Side-chain replacements in an antibody Fv designed against a DUF3253 protein

The target was a bacterial DUF3253 domain-containing protein: MSDAAIREAILAAAVARGADKSLCPSEVARALAPEDWRPLMGRVRREAIALAREGRIEVLRKGRPVDPGAEIRGVIRLRIRP

The starting Fv, with its heavy chain (HC) and light chain (LC) each numbered sequentially, was: VH: EVKLHQSGAELVNPGASVKISCKAPGYTLLLQYVEWVKQRPGHGLEWIGEIIPQLGRTNYNEKFKDKATFTADTSSNTAYMQLSSLTSDDSAVYYCAKTTLLYWGQGTTVTVSS VL: DIELTQSPSSMYASLGERVTITCKASQDINKYFNWFQQKPGKSPKTLIYHTNSLLDGVPSRFSGSGSGQDYSLIISSLEFEDMGIYYCLQNSNGRFTFGGGTKLELK

Co-folded model of the target and the binder:
Amino acid sequence: MSDAAIREAILAAAVARGADKSLCPSEVARALAPEDWRPLMGRVRREAIALAREGRIEVLRKGRPVDPGAEIRGVIRLRIRP
Amino acid sequence: EVKLHQSGAELVNPGASVKISCKAPGYTLLLQYVEWVKQRPGHGLEWIGEIIPQLGRTNYNEKFKDKATFTADTSSNTAYMQLSSLTSDDSAVYYCAKTTLLYWGQGTTVTVSS
Amino acid sequence: DIELTQSPSSMYASLGERVTITCKASQDINKYFNWFQQKPGKSPKTLIYHTNSLLDGVPSRFSGSGSGQDYSLIISSLEFEDMGIYYCLQNSNGRFTFGGGTKLELK
């Protein structure tokens, strides 16, 4: 599973969810590897933060967008930028 | 492998407009991000802007905001760029690309007659 | 706007030689940085995204590095098919800026 494929899957999931809602990174991992998705979680998180730094998506904590250039700890959600 | 397919070369008069198409027939979902890029001999590559067809969201390079207009037809999986008020400076090869420039169209040469 | 200064503008190298191409940004772009290759008559082809991530199908002799304002593309052992023009790109601020290009020619 390439990093480019993970990035495209994140973008596709965020676009499909729409700008009014968010998604959990596990939804992307499950779509990519339904039977063995947990090992992908770290890579999905890393690529999602990279996409946010590129301005493609938002990383949310507790429903609020956070600075993707800062250290991000804890549970995150993802959303296509409005 | 699915490739982006662009409309053919254009020879146009100054002051006219041209509309370039970019199609991704191998995808059932909309193009997620379609980027548009200009290439002139001796001037390298310039980013014109992008569109998210499903959302209709556009983001233009300020240099091109009065020159280029992006649209999309989601039912045909096709993105468009219209260039208006053409001058000789607009003569170039124009590319579409998708998903952080992973897949590129073949390019469309626009030549503005003198 | 963020400017990218790409160096050199052209170079000659021998088969098997290690080649380094550099790109300097006018401000910190925090690794939002890609490398493309363009062969004559063809569309650009992405080699590396996010500073050092190789796309599938790109030979392992290509690598990228950098941080802050300074970024490099390295070809560990030059092959004949590596001739062409190389471009850098940044998109740290929601806008894409390209370097001026490096024409790589064989001696």

All structures and binding effects described here were computed, and none was measured.

The first trial considered HC E50W, which was predicted to worsen binding. The glutamate, in CDR-H2, had formed a salt bridge with target R56. Tryptophan put a bulky neutral ring in place of that charge, and the complex could no longer be modelled reliably. The starting design remained the parent sequence, the one on which new replacements were made.

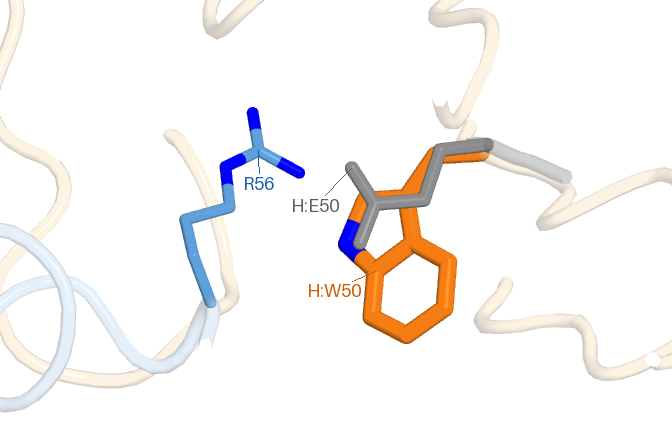
HC E50W overlaid on the parent pose near target R56, with the old side chain gray, the new one orange and target residues blue. Dashes in these pictures mark polar contacts in a single prediction; the description keeps to bonds found in a majority of the models.

In predicted binding, the variant combining HC L55I/R57Y with LC F96K was impaired. HC R57 had hydrogen-bonded to the backbone of target R81 and P82, HC L55 had grazed target I80, and LC F96 had rested against target R56. A lysine near that arginine may have been repelled, but no dependable pose emerged and no single replacement could be blamed.

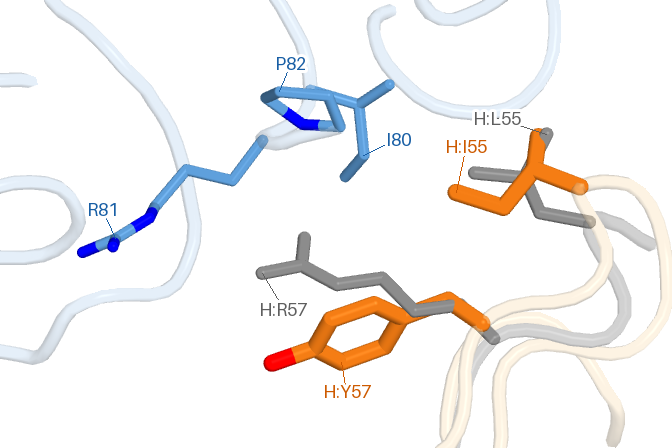
HC L55I/R57Y overlaid on the parent pose near target I80, R81 and P82.

Modelling LC S53R suggested far better binding to the target. The serine, in CDR-L2, had made no lasting contact. The arginine formed a salt bridge with target E47 and lay against target R46 despite their shared charge. Elsewhere, HC L31 gained contact with target V15 and A16, and HC L55 with V15. A long, positive side chain able to reach E47 plausibly explained the gain, and this variant became the parent sequence.

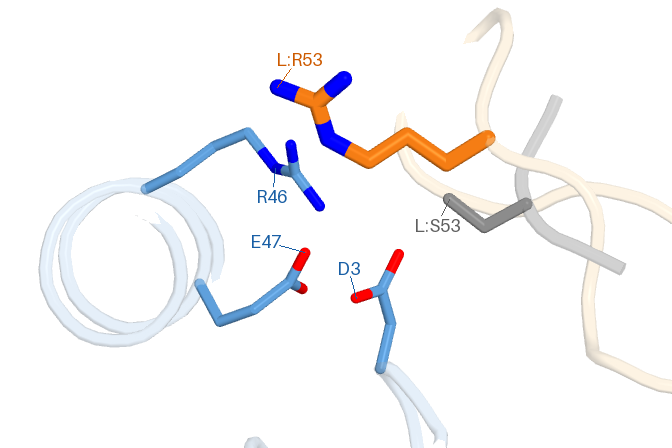
LC S53R with target D3, R46 and E47.

The computed estimate was that LC N30F/Y32G/Y49R left binding about unchanged. Glycine gave up the packing of LC Y32 on target E54. At LC 49, arginine traded the tyrosine's contacts with target R7 and E47 for a salt bridge to E54, while bringing its charge close to R7. Gains and losses may have cancelled, and the parent sequence was kept.

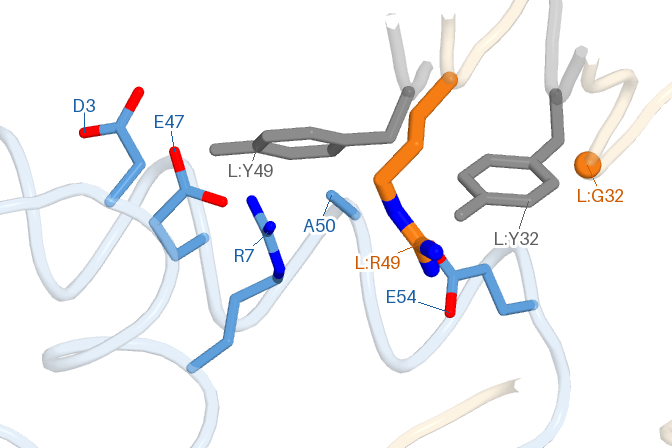
LC Y32G/Y49R with target R7, E47, A50 and E54.

The HC Y33H/R57H/Y103L variant was expected to bind far less strongly. HC Y33 had nestled against target L11, R56 and I80 and hydrogen-bonded to the R56 backbone. HC R57 had held the target's C-terminal end, and HC Y103 had touched target A4. With all three changed, the antibody could not be placed with confidence, and their separate effects were unresolved.

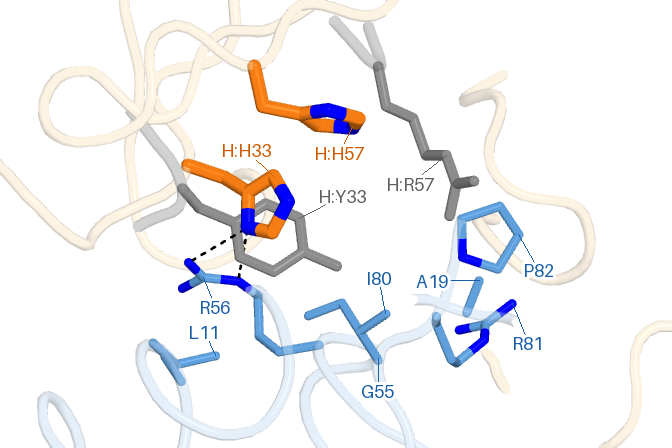
HC Y33H/R57H with target L11, R56, I80, R81 and P82.

Relative to the parent sequence, HC Y33S made the predicted interaction much weaker. Serine kept none of the tyrosine's steady contacts, and the salt bridge from HC E35 to target R56 also disappeared. A new hydrogen bond from HC T100 to target R7 did not compensate. Serine was presumably too short and polar to cover the nonpolar surface of target L11 and I80.

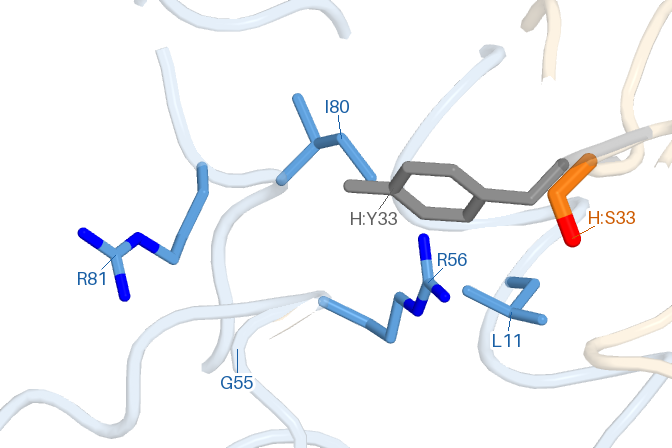
HC Y33S with target L11, R56 and I80.

The next trial considered HC Y33G, which sharply worsened predicted binding. Glycine left no side chain to meet target L11, R56 and I80, and no trustworthy pose was found. Together with the serine result, this implied that the site needed filling.

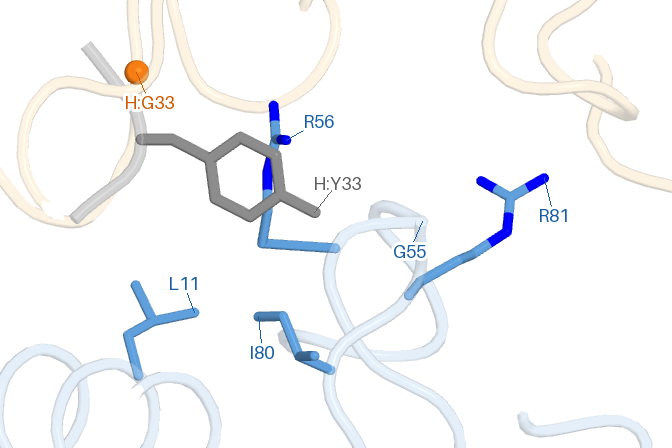
HC Y33G with target L11, R56 and I80.

In modelled binding, the LC N93P variant was improved. The asparagine, in CDR-L3, had only brushed target E54, G55 and R81, whereas proline settled against E54 and G55, although LC H50 lost its contact with target R53. Proline restricts the backbone, so it may have steadied the loop as well as supplying a compact surface for packing. This variant became the parent sequence.

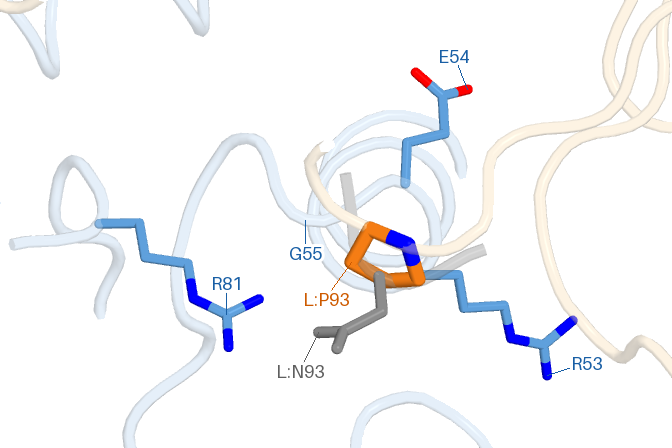
LC N93P with target R53, E54, G55 and R81.

Modelling HC Y33F/T100V with LC N30T suggested better binding. Phenylalanine lost the tyrosine's hydrogen bond to the target R56 backbone, but lay against target V15 and I80 as well as L11 and R56. Valine, similar to threonine in shape but nonpolar, turned a glancing contact with R56 into packing. LC T30 stayed peripheral, while HC Y27 gained contact with target E8 and HC E35 lost its salt bridge to R56. Better nonpolar packing was a reasonable explanation, though no replacement was isolated. The tyrosine hydroxyl was at least dispensable in this combination, and all three replacements entered the parent sequence.

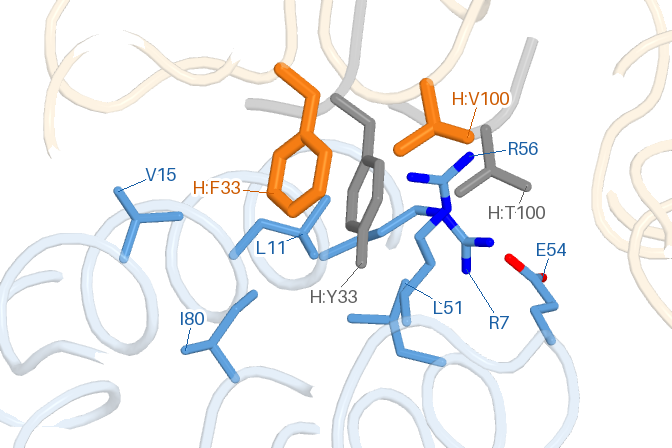
HC Y33F/T100V with target L11, V15, R56 and I80.

The computed estimate was that HC L55K with LC N91L/S92G greatly weakened binding. HC L55 had leaned on target I80, LC N91 had hydrogen-bonded to target R56, and LC S92 had no stable partner. Charging a hydrophobic contact, removing a hydrogen-bonding amide or loosening the loop could each have hurt, and the modelled complex was too uncertain to distinguish them.

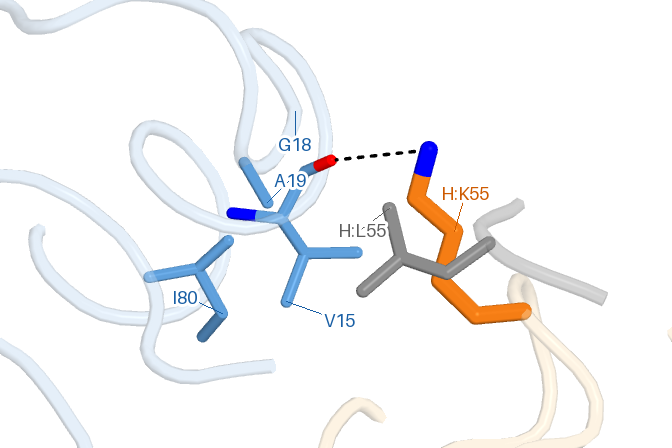
HC L55K with target V15, G18, A19 and I80.

The HC Q54L variant was predicted to bind much less strongly. Leucine touched target V15 just as glutamine had. The losses lay elsewhere: HC F33 left V15, HC Y27 left target E8, and LC H50 lost a hydrogen bond to target E54. Leucine beside valine looked chemically reasonable, so the local contact did not explain the drop; a subtle shift across the interface may have contributed.

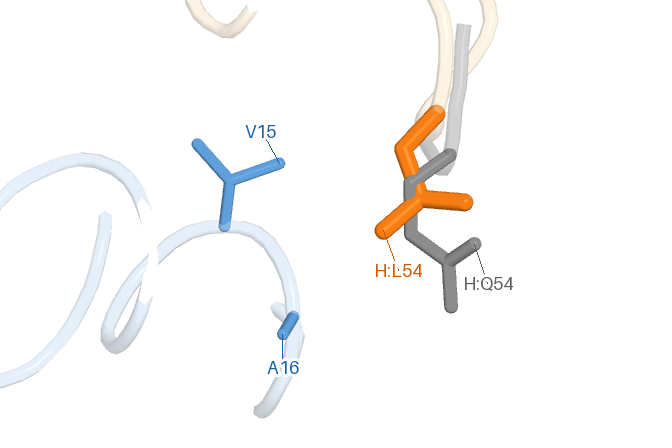
HC Q54L with target V15 and A16.

Relative to the parent sequence, HC T28S with LC K31N/Y32A made the modelled interaction neither clearly stronger nor weaker. HC 28 had no steady contact in either form, and LC 31 only skimmed the target. Alanine at LC 32 still reached target E54, again suggesting that a large ring was optional there. These replacements were not carried forward.

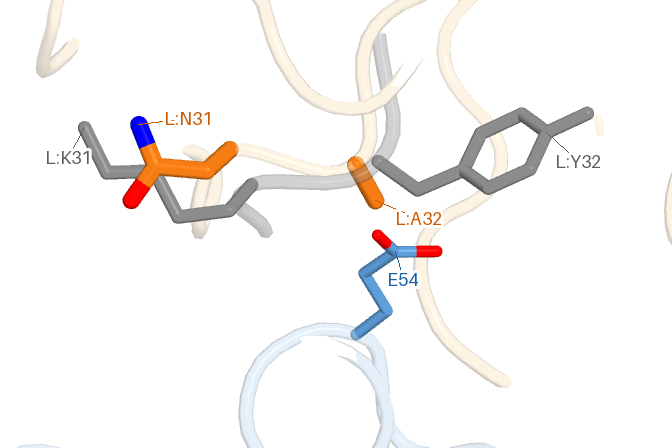
LC K31N/Y32A with target E54.

Another trial considered HC L102F, which worsened computed binding. The larger side chain pressed against target A4 and R7, which leucine had scarcely reached. Other contacts rearranged, with HC L55 gaining target V15 while HC F33 lost it, and LC Y32 moving from target E54 to target R53. The added bulk may have bought local contact at the expense of overall fit.

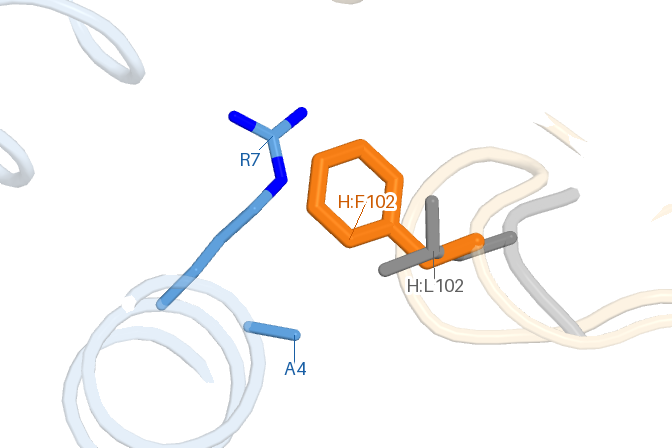
HC L102F with target A4 and R7.

In predicted binding, the variant combining HC Q54L with LC S92G/G94N was impaired. The leucine still met target V15, the backbone of LC G92 hydrogen-bonded to target R56, and LC N94 hydrogen-bonded to target R81. Packing was lost between HC Y27 and target E8 and between LC D56 and target S2. The new bonds were evidently not enough in a variant that included HC Q54L, already unfavorable alone.

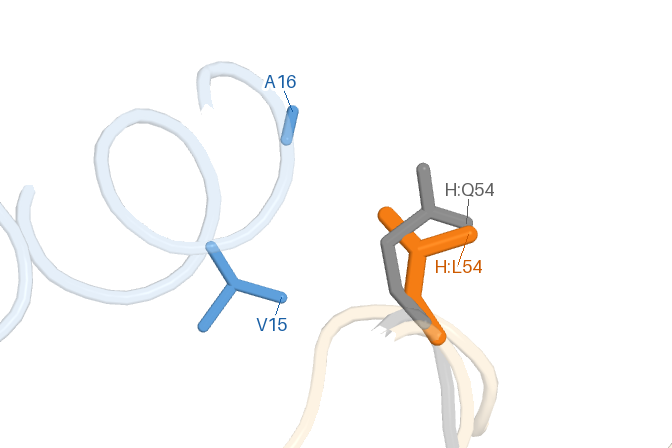
HC Q54L with target V15 and A16.

Modelling LC S92G alone suggested far poorer binding. Neither serine nor glycine held a steady contact with the target, although HC F33 lost its packing on target V15. The contacts offered little explanation for so large an effect. One possibility was that glycine made CDR-L3 too flexible, which would fit the poor showing of both earlier variants that contained it.

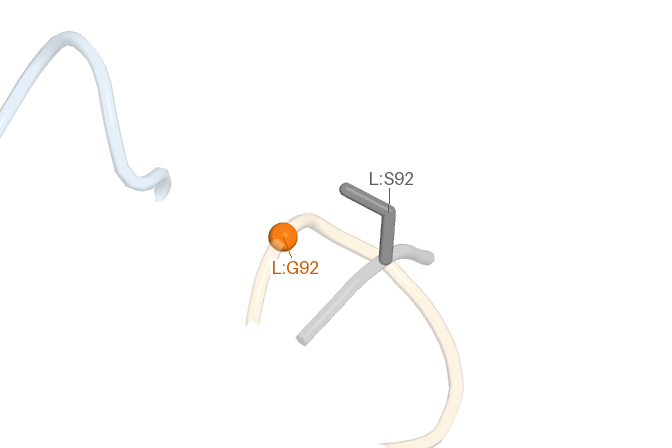
LC S92G, with no target residue close enough to be drawn.

The computed estimate was that HC Y27G left binding roughly unchanged. The tyrosine's contact with target E8 vanished, but HC Q32 gained packing on E8 and a hydrogen bond to its backbone. This neighbor in CDR-H1 may have made up for the missing ring. The parent sequence was retained.

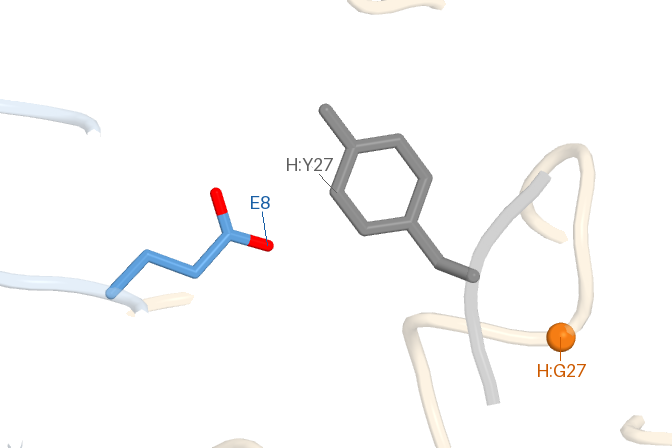
HC Y27G with target E8.

The LC R53E variant was expected to bind far less strongly. The salt bridge to target E47 was lost and the antibody adopted a different pose, in which the glutamate only grazed target R53. Although target R7 and R46 had been close to the binder's arginine, reversing its charge did not recruit them. Pairing with E47 therefore seemed to matter more than avoiding those positive neighbors.

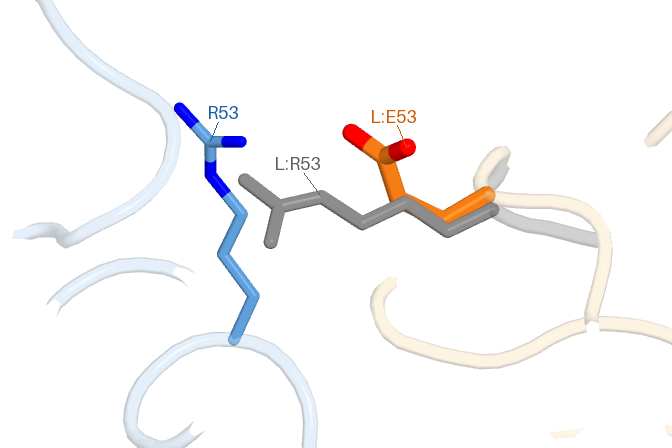
LC R53E near target R53, with the parent binder overlaid on the variant's pose.

Relative to the parent sequence, HC E50D made the predicted interaction weaker. Aspartate kept the salt bridge to target R56, but other contacts shifted: HC I52 and L55 gained packing on target I80 and V15 respectively, while HC F33 lost V15 and HC Y27 lost target E8. Being one methylene shorter, aspartate may have maintained the bridge only by compromising the surrounding fit.

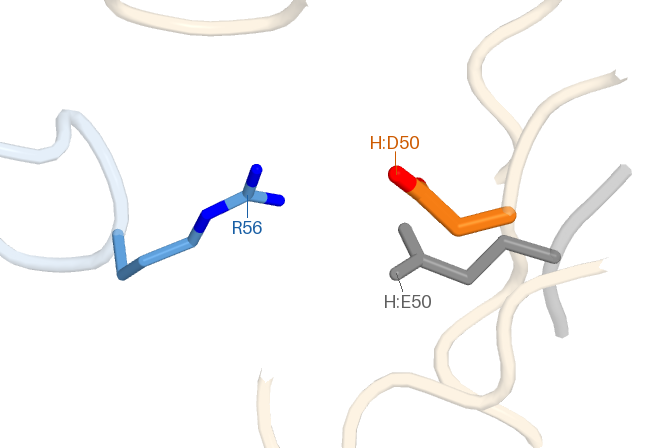
HC E50D with target R56.

The best design overall carried HC Y33F/T100V and LC N30T/S53R/N93P. Its interface was modelled with confidence, and it was predicted to bind far better than the start.

Its sequence was: VH: EVKLHQSGAELVNPGASVKISCKAPGYTLLLQFVEWVKQRPGHGLEWIGEIIPQLGRTNYNEKFKDKATFTADTSSNTAYMQLSSLTSDDSAVYYCAKTVLLYWGQGTTVTVSS VL: DIELTQSPSSMYASLGERVTITCKASQDITKYFNWFQQKPGKSPKTLIYHTNRLLDGVPSRFSGSGSGQDYSLIISSLEFEDMGIYYCLQNSPGRFTFGGGTKLELK

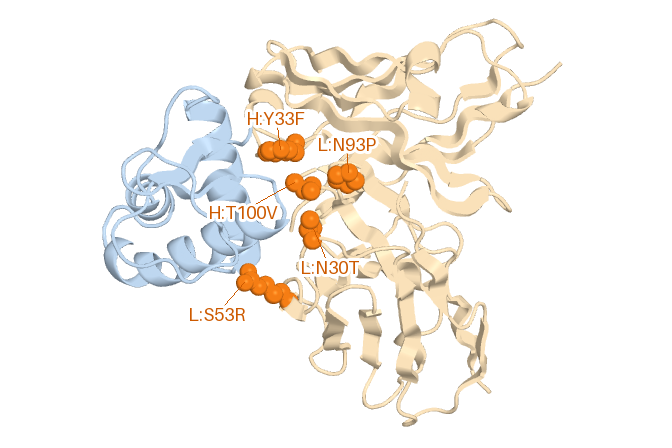
The final complex, with the target pale blue, the binder pale orange and side chains that differ from the start shown as orange spheres.

Taken together, the predictions favored a binder that covered the target's nonpolar L11, V15 and I80 and surrounded target R56. That meant an aromatic ring at HC 33, with phenylalanine alongside valine at HC 100 in the best combination, and a full-length glutamate at HC 50. Glutamine was preferred to leucine at HC 54. The best design also retained HC L55 on target I80, LC N91 on target R56, HC R57 at the target's C-terminus, and HC K98 and T99 on target E8, though none of these was tested alone.

On the light chain, the predictions favored arginine at LC 53 to reach target E47, proline at LC 93 against target E54 and G55, and serine over glycine at LC 92. The rings at HC 27 and LC 32 appeared dispensable. The changes to avoid were small residues at HC 33, a shorter acid or bulky neutral ring at HC 50, a negative charge at LC 53, and extra bulk at HC 102.